# Side-chain changes in a minibinder against a bacterial four-helix bundle

The target is a bacterial four-helix bundle protein, or possibly one domain of it.

Target sequence: MHNFKELKIWQKAIKVAEQVYILSSRFPSEEKYGLISQIRRSAISIPSNIAEGAGRNTNGEFKNFLGIANGSTNELCTQLIISEHLKLISEENIKPIINDLMEIQKMNFTLIKKFTN

The site lies on helices between target residues Asn70 and Lys113, where nonpolar side chains are interspersed with polar and charged ones. The binder is a 92-residue minibinder, which initially has no reliably predicted position on the target.

Starting design: MTEEEKQRLLKELREDLEEVIGKEEVEKTYEGFEKLPPEVKEFFEDTLVGFFMIALKYGKEPQAFRALMKGIYNYLRDFVQEMLQAMKEAAQ

The two are predicted to dock like this:
Amino acid sequence: MHNFKELKIWQKAIKVAEQVYILSSRFPSEEKYGLISQIRRSAISIPSNIAEGAGRNTNGEFKNFLGIANGSTNELCTQLIISEHLKLISEENIKPIINDLMEIQKMNFTLIKKFTN
Amino acid sequence: MTEEEKQRLLKELREDLEEVIGKEEVEKTYEGFEKLPPEVKEFFEDTLVGFFMIALKYGKEPQAFRALMKGIYNYLRDFVQEMLQAMKEAAQ
Repeated sequence: MHNFKELKIWQKAIKVAEQVYILSSRFPSEEKYGLISQIRRSAISIPSNIAEGAGRNTNGEFKNFLGIANGSTNELCTQLIISEHLKLISEENIKPIINDLMEIQKMNFTLIKKFTN
Repeated sequence: MTEEEKQRLLKELREDLEEVIGKEEVEKTYEGFEKLPPEVKEFFEDTLVGFFMIALKYGKEPQAFRALMKGIYNYLRDFVQEMLQAMKEAAQ
């Protein structure tokens, strides 16, 4: 069992989720029940699954939840690329978030490798 | 997903990247990718499959699909470059 609030990957995932909420608040309101909700759900899922895994009893369970968090990272990254293509957000604004998501994926890989034994 | 399905999707992805980006540039990046340790490659292949499946779902319009392929390629290229650099620094 790990204290998830001390994990750097969780801390970065929380910052990403905050940035996503800020940027998606600028989207037109007609996207509220479509793309905005999908992006925000993907963003929240990352730190939520990290925290869930950290609360479990075994390293194998932690690894599984880190895998789920990585899937959410992929989904968020793709949704940001789509949002930029649709001109809802600029490349300048998504690039820092995509860079942070790549860092989260590298941290995720390191943790999964560590707990594979 | 089965290993056969995963490999089929990875092949389709590479073919689409080659069409959108250019065969020579994609081949150069994959040469770098193949130098990565097997566990790193497997991890990132799962990532690429995830990206591609989402791109197939959202990229039914040709220009949207091309934008997604460019995004995926940039991510792949950056990952390969960063991992190869990290391996060089660890070897020193």

All structures and effects on binding described here are computed rather than measured. Each variant is made from, and compared with, the best design so far, called the parent sequence.

## 1. Tyr75Arg

With the parent sequence as the baseline, Tyr75Arg lowers predicted affinity. An aromatic ring in binder helix 4 becomes a flexible, positively charged side chain, but neither complex is modelled reliably enough to compare contacts.

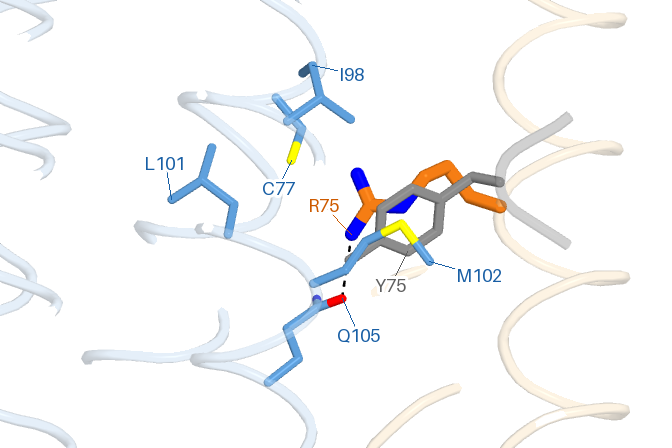
Tyr75Arg, with the old side chain gray, the new one orange, and target residues including Cys77, Met102 and Gln105 blue. Each close-up shows one of several predicted models, with close polar atoms joined by dashes; the description keeps to bonds found in a majority of the models.

## 2. Glu39Trp

Should the binder carry Glu39Trp, its affinity is expected to fall. Binder helix 3 exchanges a negative charge for a bulky ring, whose target partners are uncertain.

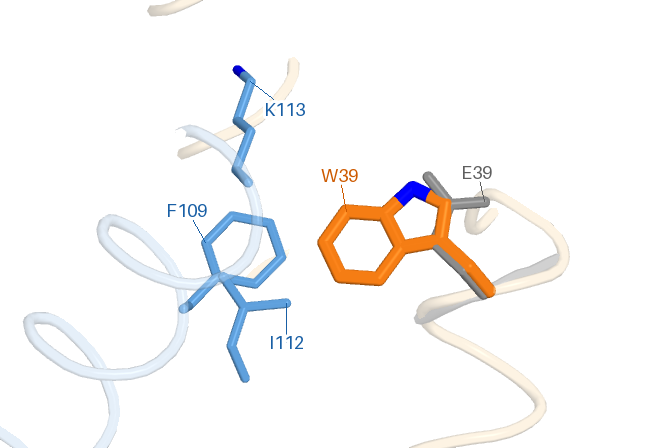
Glu39Trp with target Phe109, Ile112 and Lys113, the old binder overlaid on the new pose.

## 3. Phe51Tyr

The predicted effect of Phe51Tyr on affinity is detrimental. The hydroxyl added in binder helix 3 could be costly to bury, though the binder's placement is too doubtful to confirm this.

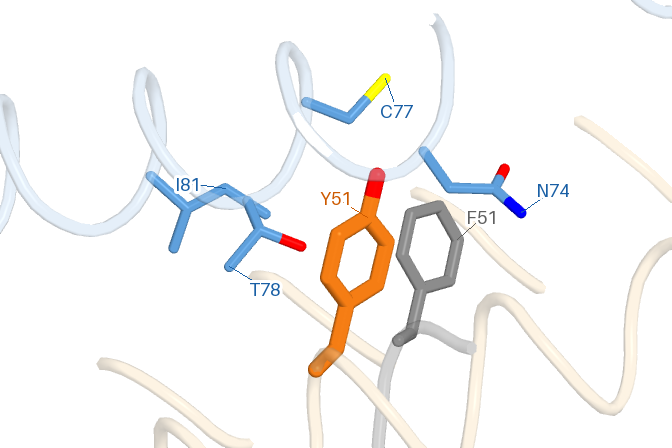
Phe51Tyr with target Asn74, Cys77, Thr78 and Ile81.

## 4. Ala67Leu

The Ala67Leu variant is predicted to bind worse. Leucine demands more room on binder helix 4, but no dependable contacts explain the loss.

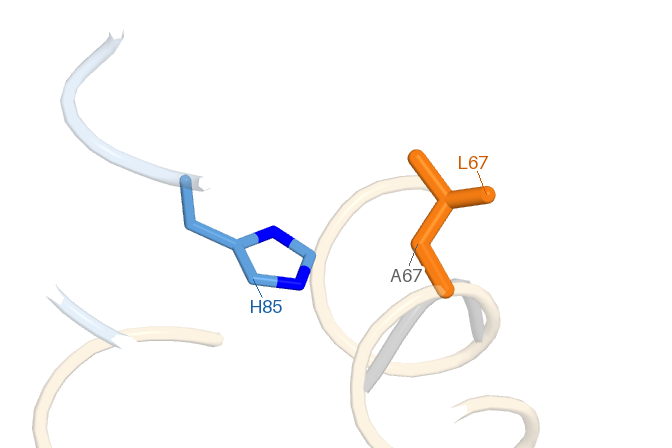
Ala67Leu with target His85, the old binder overlaid on the new pose.

## 5. Gln63Phe/Ala64Pro/Tyr75His

Relative to the parent sequence, Gln63Phe/Ala64Pro/Tyr75His lowers computed affinity. Proline may disturb binder helix 4, which carries all three changes, but their effects cannot be separated and the binding geometry stays uncertain.

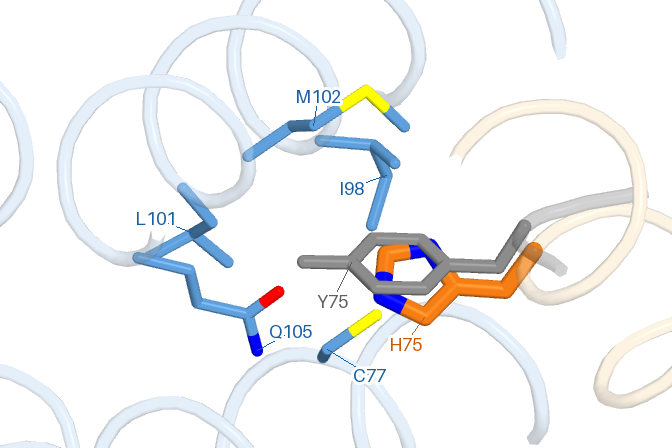
Tyr75His with target Cys77, Ile98, Met102 and Gln105.

## 6. Leu68Val

Should the binder carry Leu68Val, its predicted affinity holds roughly steady. This helix 4 side chain becomes shorter while staying nonpolar. The pose remains unresolved, and the change is not kept.

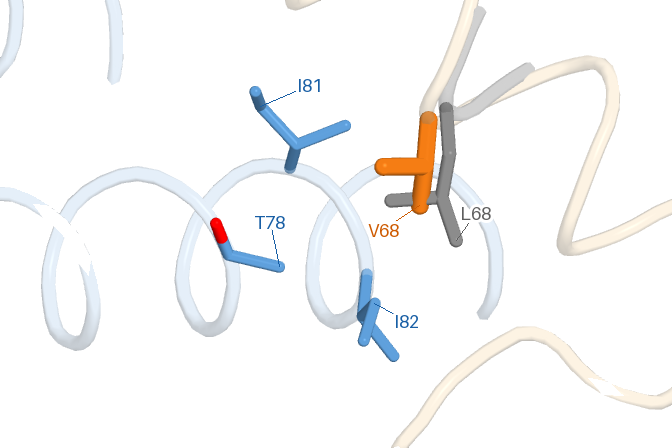
Leu68Val with target Thr78, Ile81 and Ile82.

## 7. Phe79Arg

The modelled effect of Phe79Arg on affinity is unfavorable. A charge replaces a nonpolar ring in binder helix 4, perhaps removing packing surface, although neither pose can be trusted.

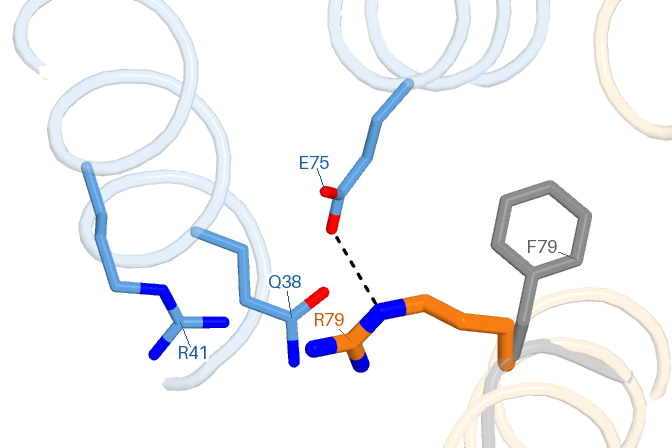
Phe79Arg with target Gln38, Arg41 and Glu75, the old binder overlaid on the new pose.

## 8. Phe43Leu

The Phe43Leu variant is expected to bind less well. Leucine keeps this position in binder helix 3 nonpolar, so ring size or shape may matter, an inference made without reliable contacts.

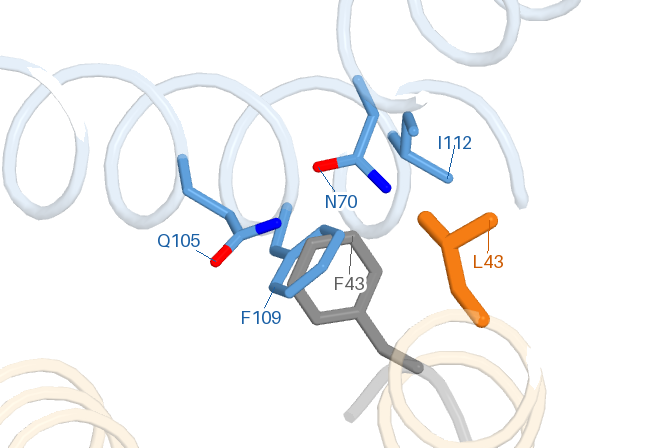
Phe43Leu with target Asn70, Gln105, Phe109 and Ile112.

## 9. Val40Leu/Ala67Leu/Leu68Tyr

Against the parent sequence, Val40Leu/Ala67Leu/Leu68Tyr reduces predicted affinity. Side chains grow in binder helices 3 and 4 without settling the pose. Ala67Leu is unfavorable alone, but the contributions of the other two are unknown.

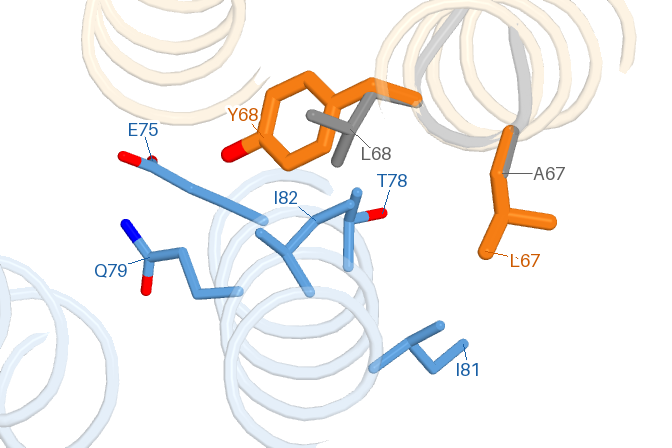
Leu68Tyr and Ala67Leu with target Thr78, Ile81 and Ile82, the old binder overlaid on the new pose.

## 10. Tyr75Ile

Should the binder carry Tyr75Ile, its computed affinity falls. Contacts remain uncertain, but a nonpolar side chain alone appears not to substitute for this helix 4 tyrosine.

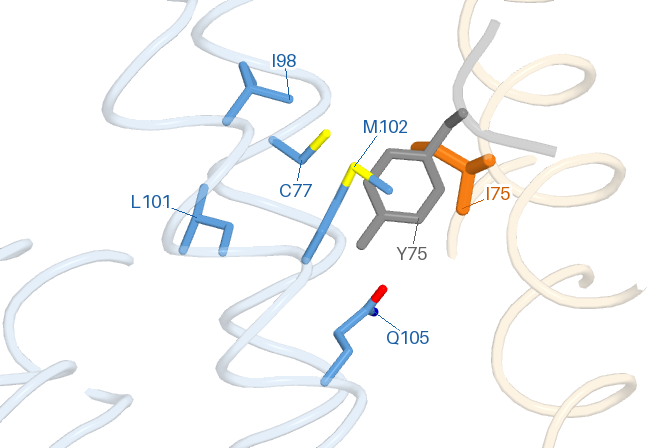
Tyr75Ile with target Cys77, Ile98, Met102 and Gln105.

## 11. Tyr75Phe

The expected effect of Tyr75Phe on affinity is detrimental. Only the hydroxyl is removed. Although the pose is again unresolved, this suggests a role for that group, consistent with the arginine, isoleucine and histidine-containing variants. The parent sequence is still the starting design.

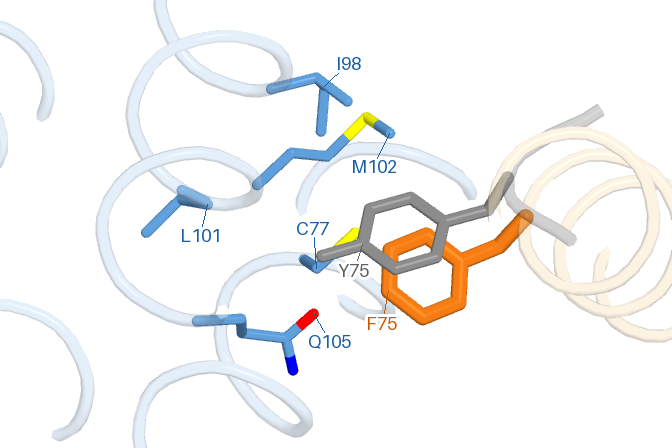
Tyr75Phe with target Cys77, Ile98, Met102 and Gln105.

## 12. Asp16Ala/Asp46Leu/Ala64Ile

The Asp16Ala/Asp46Leu/Ala64Ile variant is predicted to bind better and becomes the parent sequence. The binder now has a well-defined position, in which its Ile64, in helix 4, grazes target Ile82 and His85. Binder Ala16 in helix 1 and Leu46 in helix 3 make no consistent contact with the target.

Alanine and leucine suit helices better than aspartate and may steady the fold, while isoleucine adds nonpolar surface at the interface. No single change can be credited.

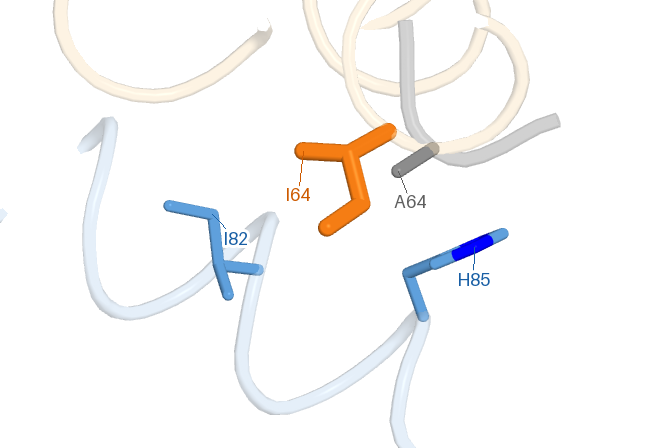
Ala64Ile with target Ile82 and His85.

## 13. Gly71Met

Compared with the parent sequence, Gly71Met sharply lowers predicted affinity and is discarded. Gly71 in binder helix 4 just brushes target Ile81, whereas with methionine the binder can no longer be placed reliably. The helices probably approach too closely here to admit a long side chain.

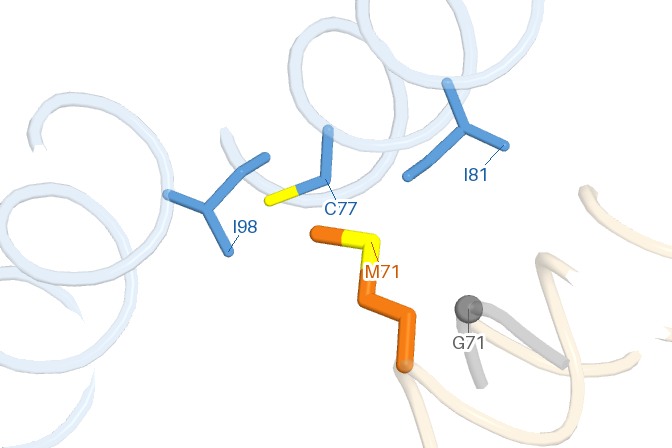
Gly71Met with target Cys77, Ile81 and Ile98.

## 14. Tyr58His

Should the binder carry Tyr58His, its affinity is predicted to rise, and the change is carried forward. Tyr58 in binder helix 3 hydrogen-bonds to target Glu75 and Gln79 and lies against target Glu75, Thr78 and Ile82. Histidine retains only the Ile82 contact. The smaller ring may fit more easily, but the contacts alone do not explain the gain.

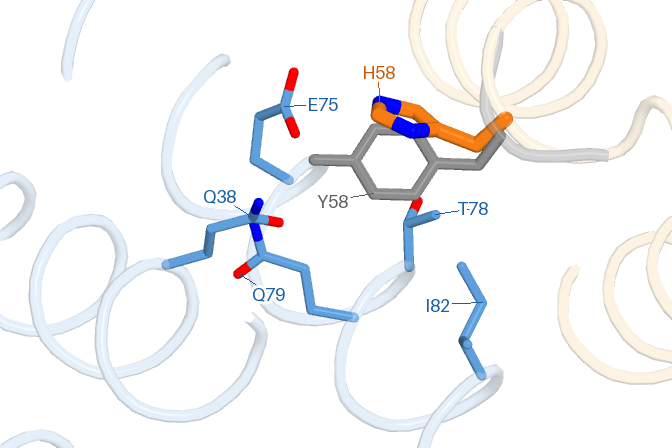
Tyr58His with target Glu75, Thr78, Gln79 and Ile82.

## 15. Phe43Gln

The computed effect of Phe43Gln on affinity is strongly detrimental, so the parent sequence stands. Phe43 in binder helix 3 rests against target Gln105 and Phe109, while glutamine reaches only Phe109. Together with the leucine result, this suggests that a broad aromatic ring is best suited to spanning the two.

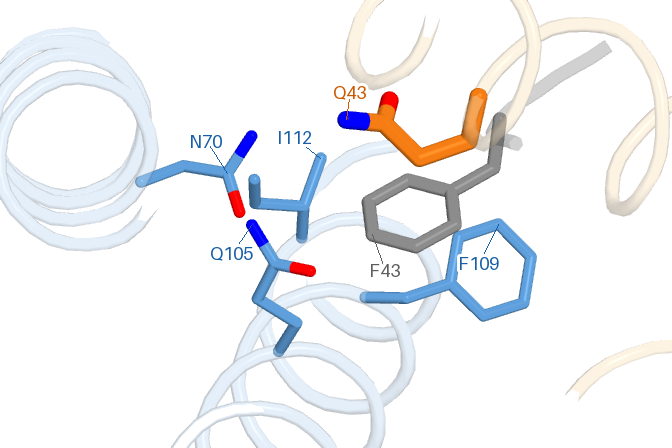
Phe43Gln with target Asn70, Gln105, Phe109 and Ile112.

## 16. Leu17Met

The Leu17Met variant is predicted to bind far better and becomes the parent sequence. Neither side chain at this position in binder helix 1 keeps contact with the target, yet binder Tyr75 gains packing against target Cys77. Flexible methionine may adjust how the binder's own helices fit together, improving the interface indirectly.

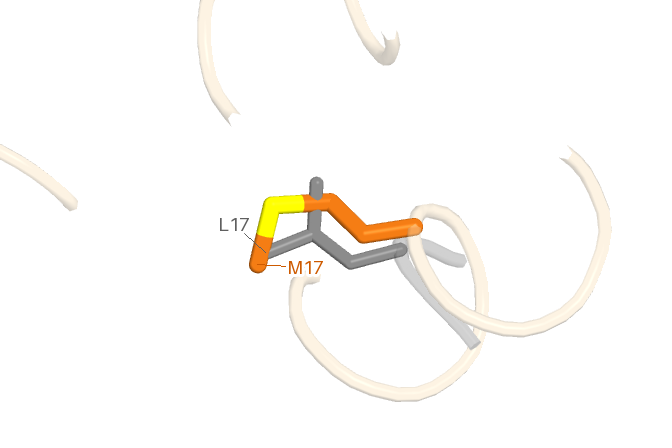
Leu17Met, with no target residue near enough to be drawn.

## 17. Phe51Val

With the parent sequence as the baseline, Phe51Val greatly lowers predicted affinity and is not kept. Phe51 in binder helix 3 covers target Asn74 and Cys77, whereas valine meets only Asn74. Elsewhere, binder Ile64 loses contact with target Ile82, binder Leu68 parts from target Thr78, and binder Tyr75 loses its hydrogen bond to the backbone of target Met102. Since tyrosine also fares worse, a large, wholly nonpolar ring here probably helps seat the wider interface.

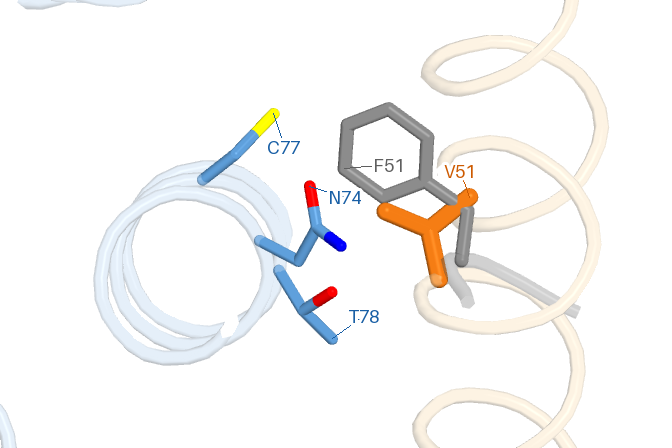
Phe51Val with target Asn74, Cys77 and Thr78.

## The resulting design and what the target favors

The best design is variant 16, which carries Asp16Ala/Leu17Met/Asp46Leu/Tyr58His/Ala64Ile. It is predicted to bind far better than the starting design, through a confidently modelled interface.

Final sequence: MTEEEKQRLLKELREAMEEVIGKEEVEKTYEGFEKLPPEVKEFFELTLVGFFMIALKHGKEPQIFRALMKGIYNYLRDFVQEMLQAMKEAAQ

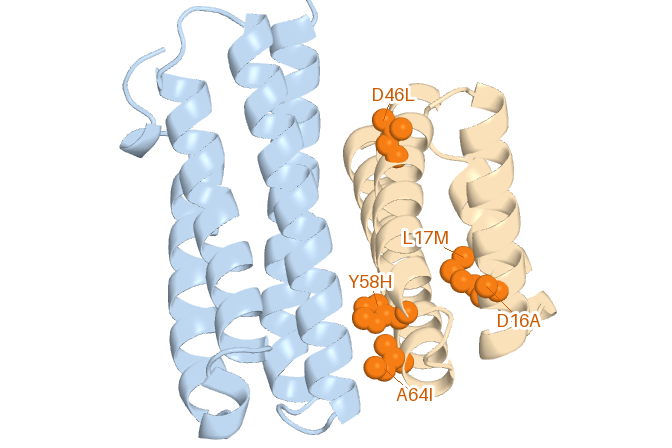
The whole final complex, with the target pale blue, the binder pale orange, and side chains that differ from the start as orange spheres.

The predictions favor a largely nonpolar face on binder helices 3 and 4. On helix 3, this means phenylalanine at 43 against target Gln105 and Phe109, phenylalanine at 51 against target Asn74 and Cys77, isoleucine at 54 against target Asn74, Glu75 and Thr78, and histidine rather than tyrosine at 58 beside target Ile82.

On helix 4, aliphatic Ile64, Ala67 and Leu68 cover the target patch formed by Thr78, Ile81, Ile82 and His85. Tyrosine is preferred at binder position 75, where it packs among target Cys77, Ile98, Met102 and Gln105 and hydrogen-bonds to Gln105 and the Met102 backbone. Binder Phe79 adds a ring against target Met102 and Lys106.

Acidic binder residues Glu39, Asp78 and Glu82 form salt bridges with target Lys113, Lys95 and Lys106, respectively. Binder Arg77 and Glu82 also lie near like charges, target Lys95 and Glu103, at an untested cost. Away from the interface, methionine is favored at binder position 17.

The predictions argue against replacing the binder's rings at 43, 51, 75 or 79, exchanging its Glu39 for a bulky neutral residue, or adding bulk at its Ala67 or, especially, Gly71.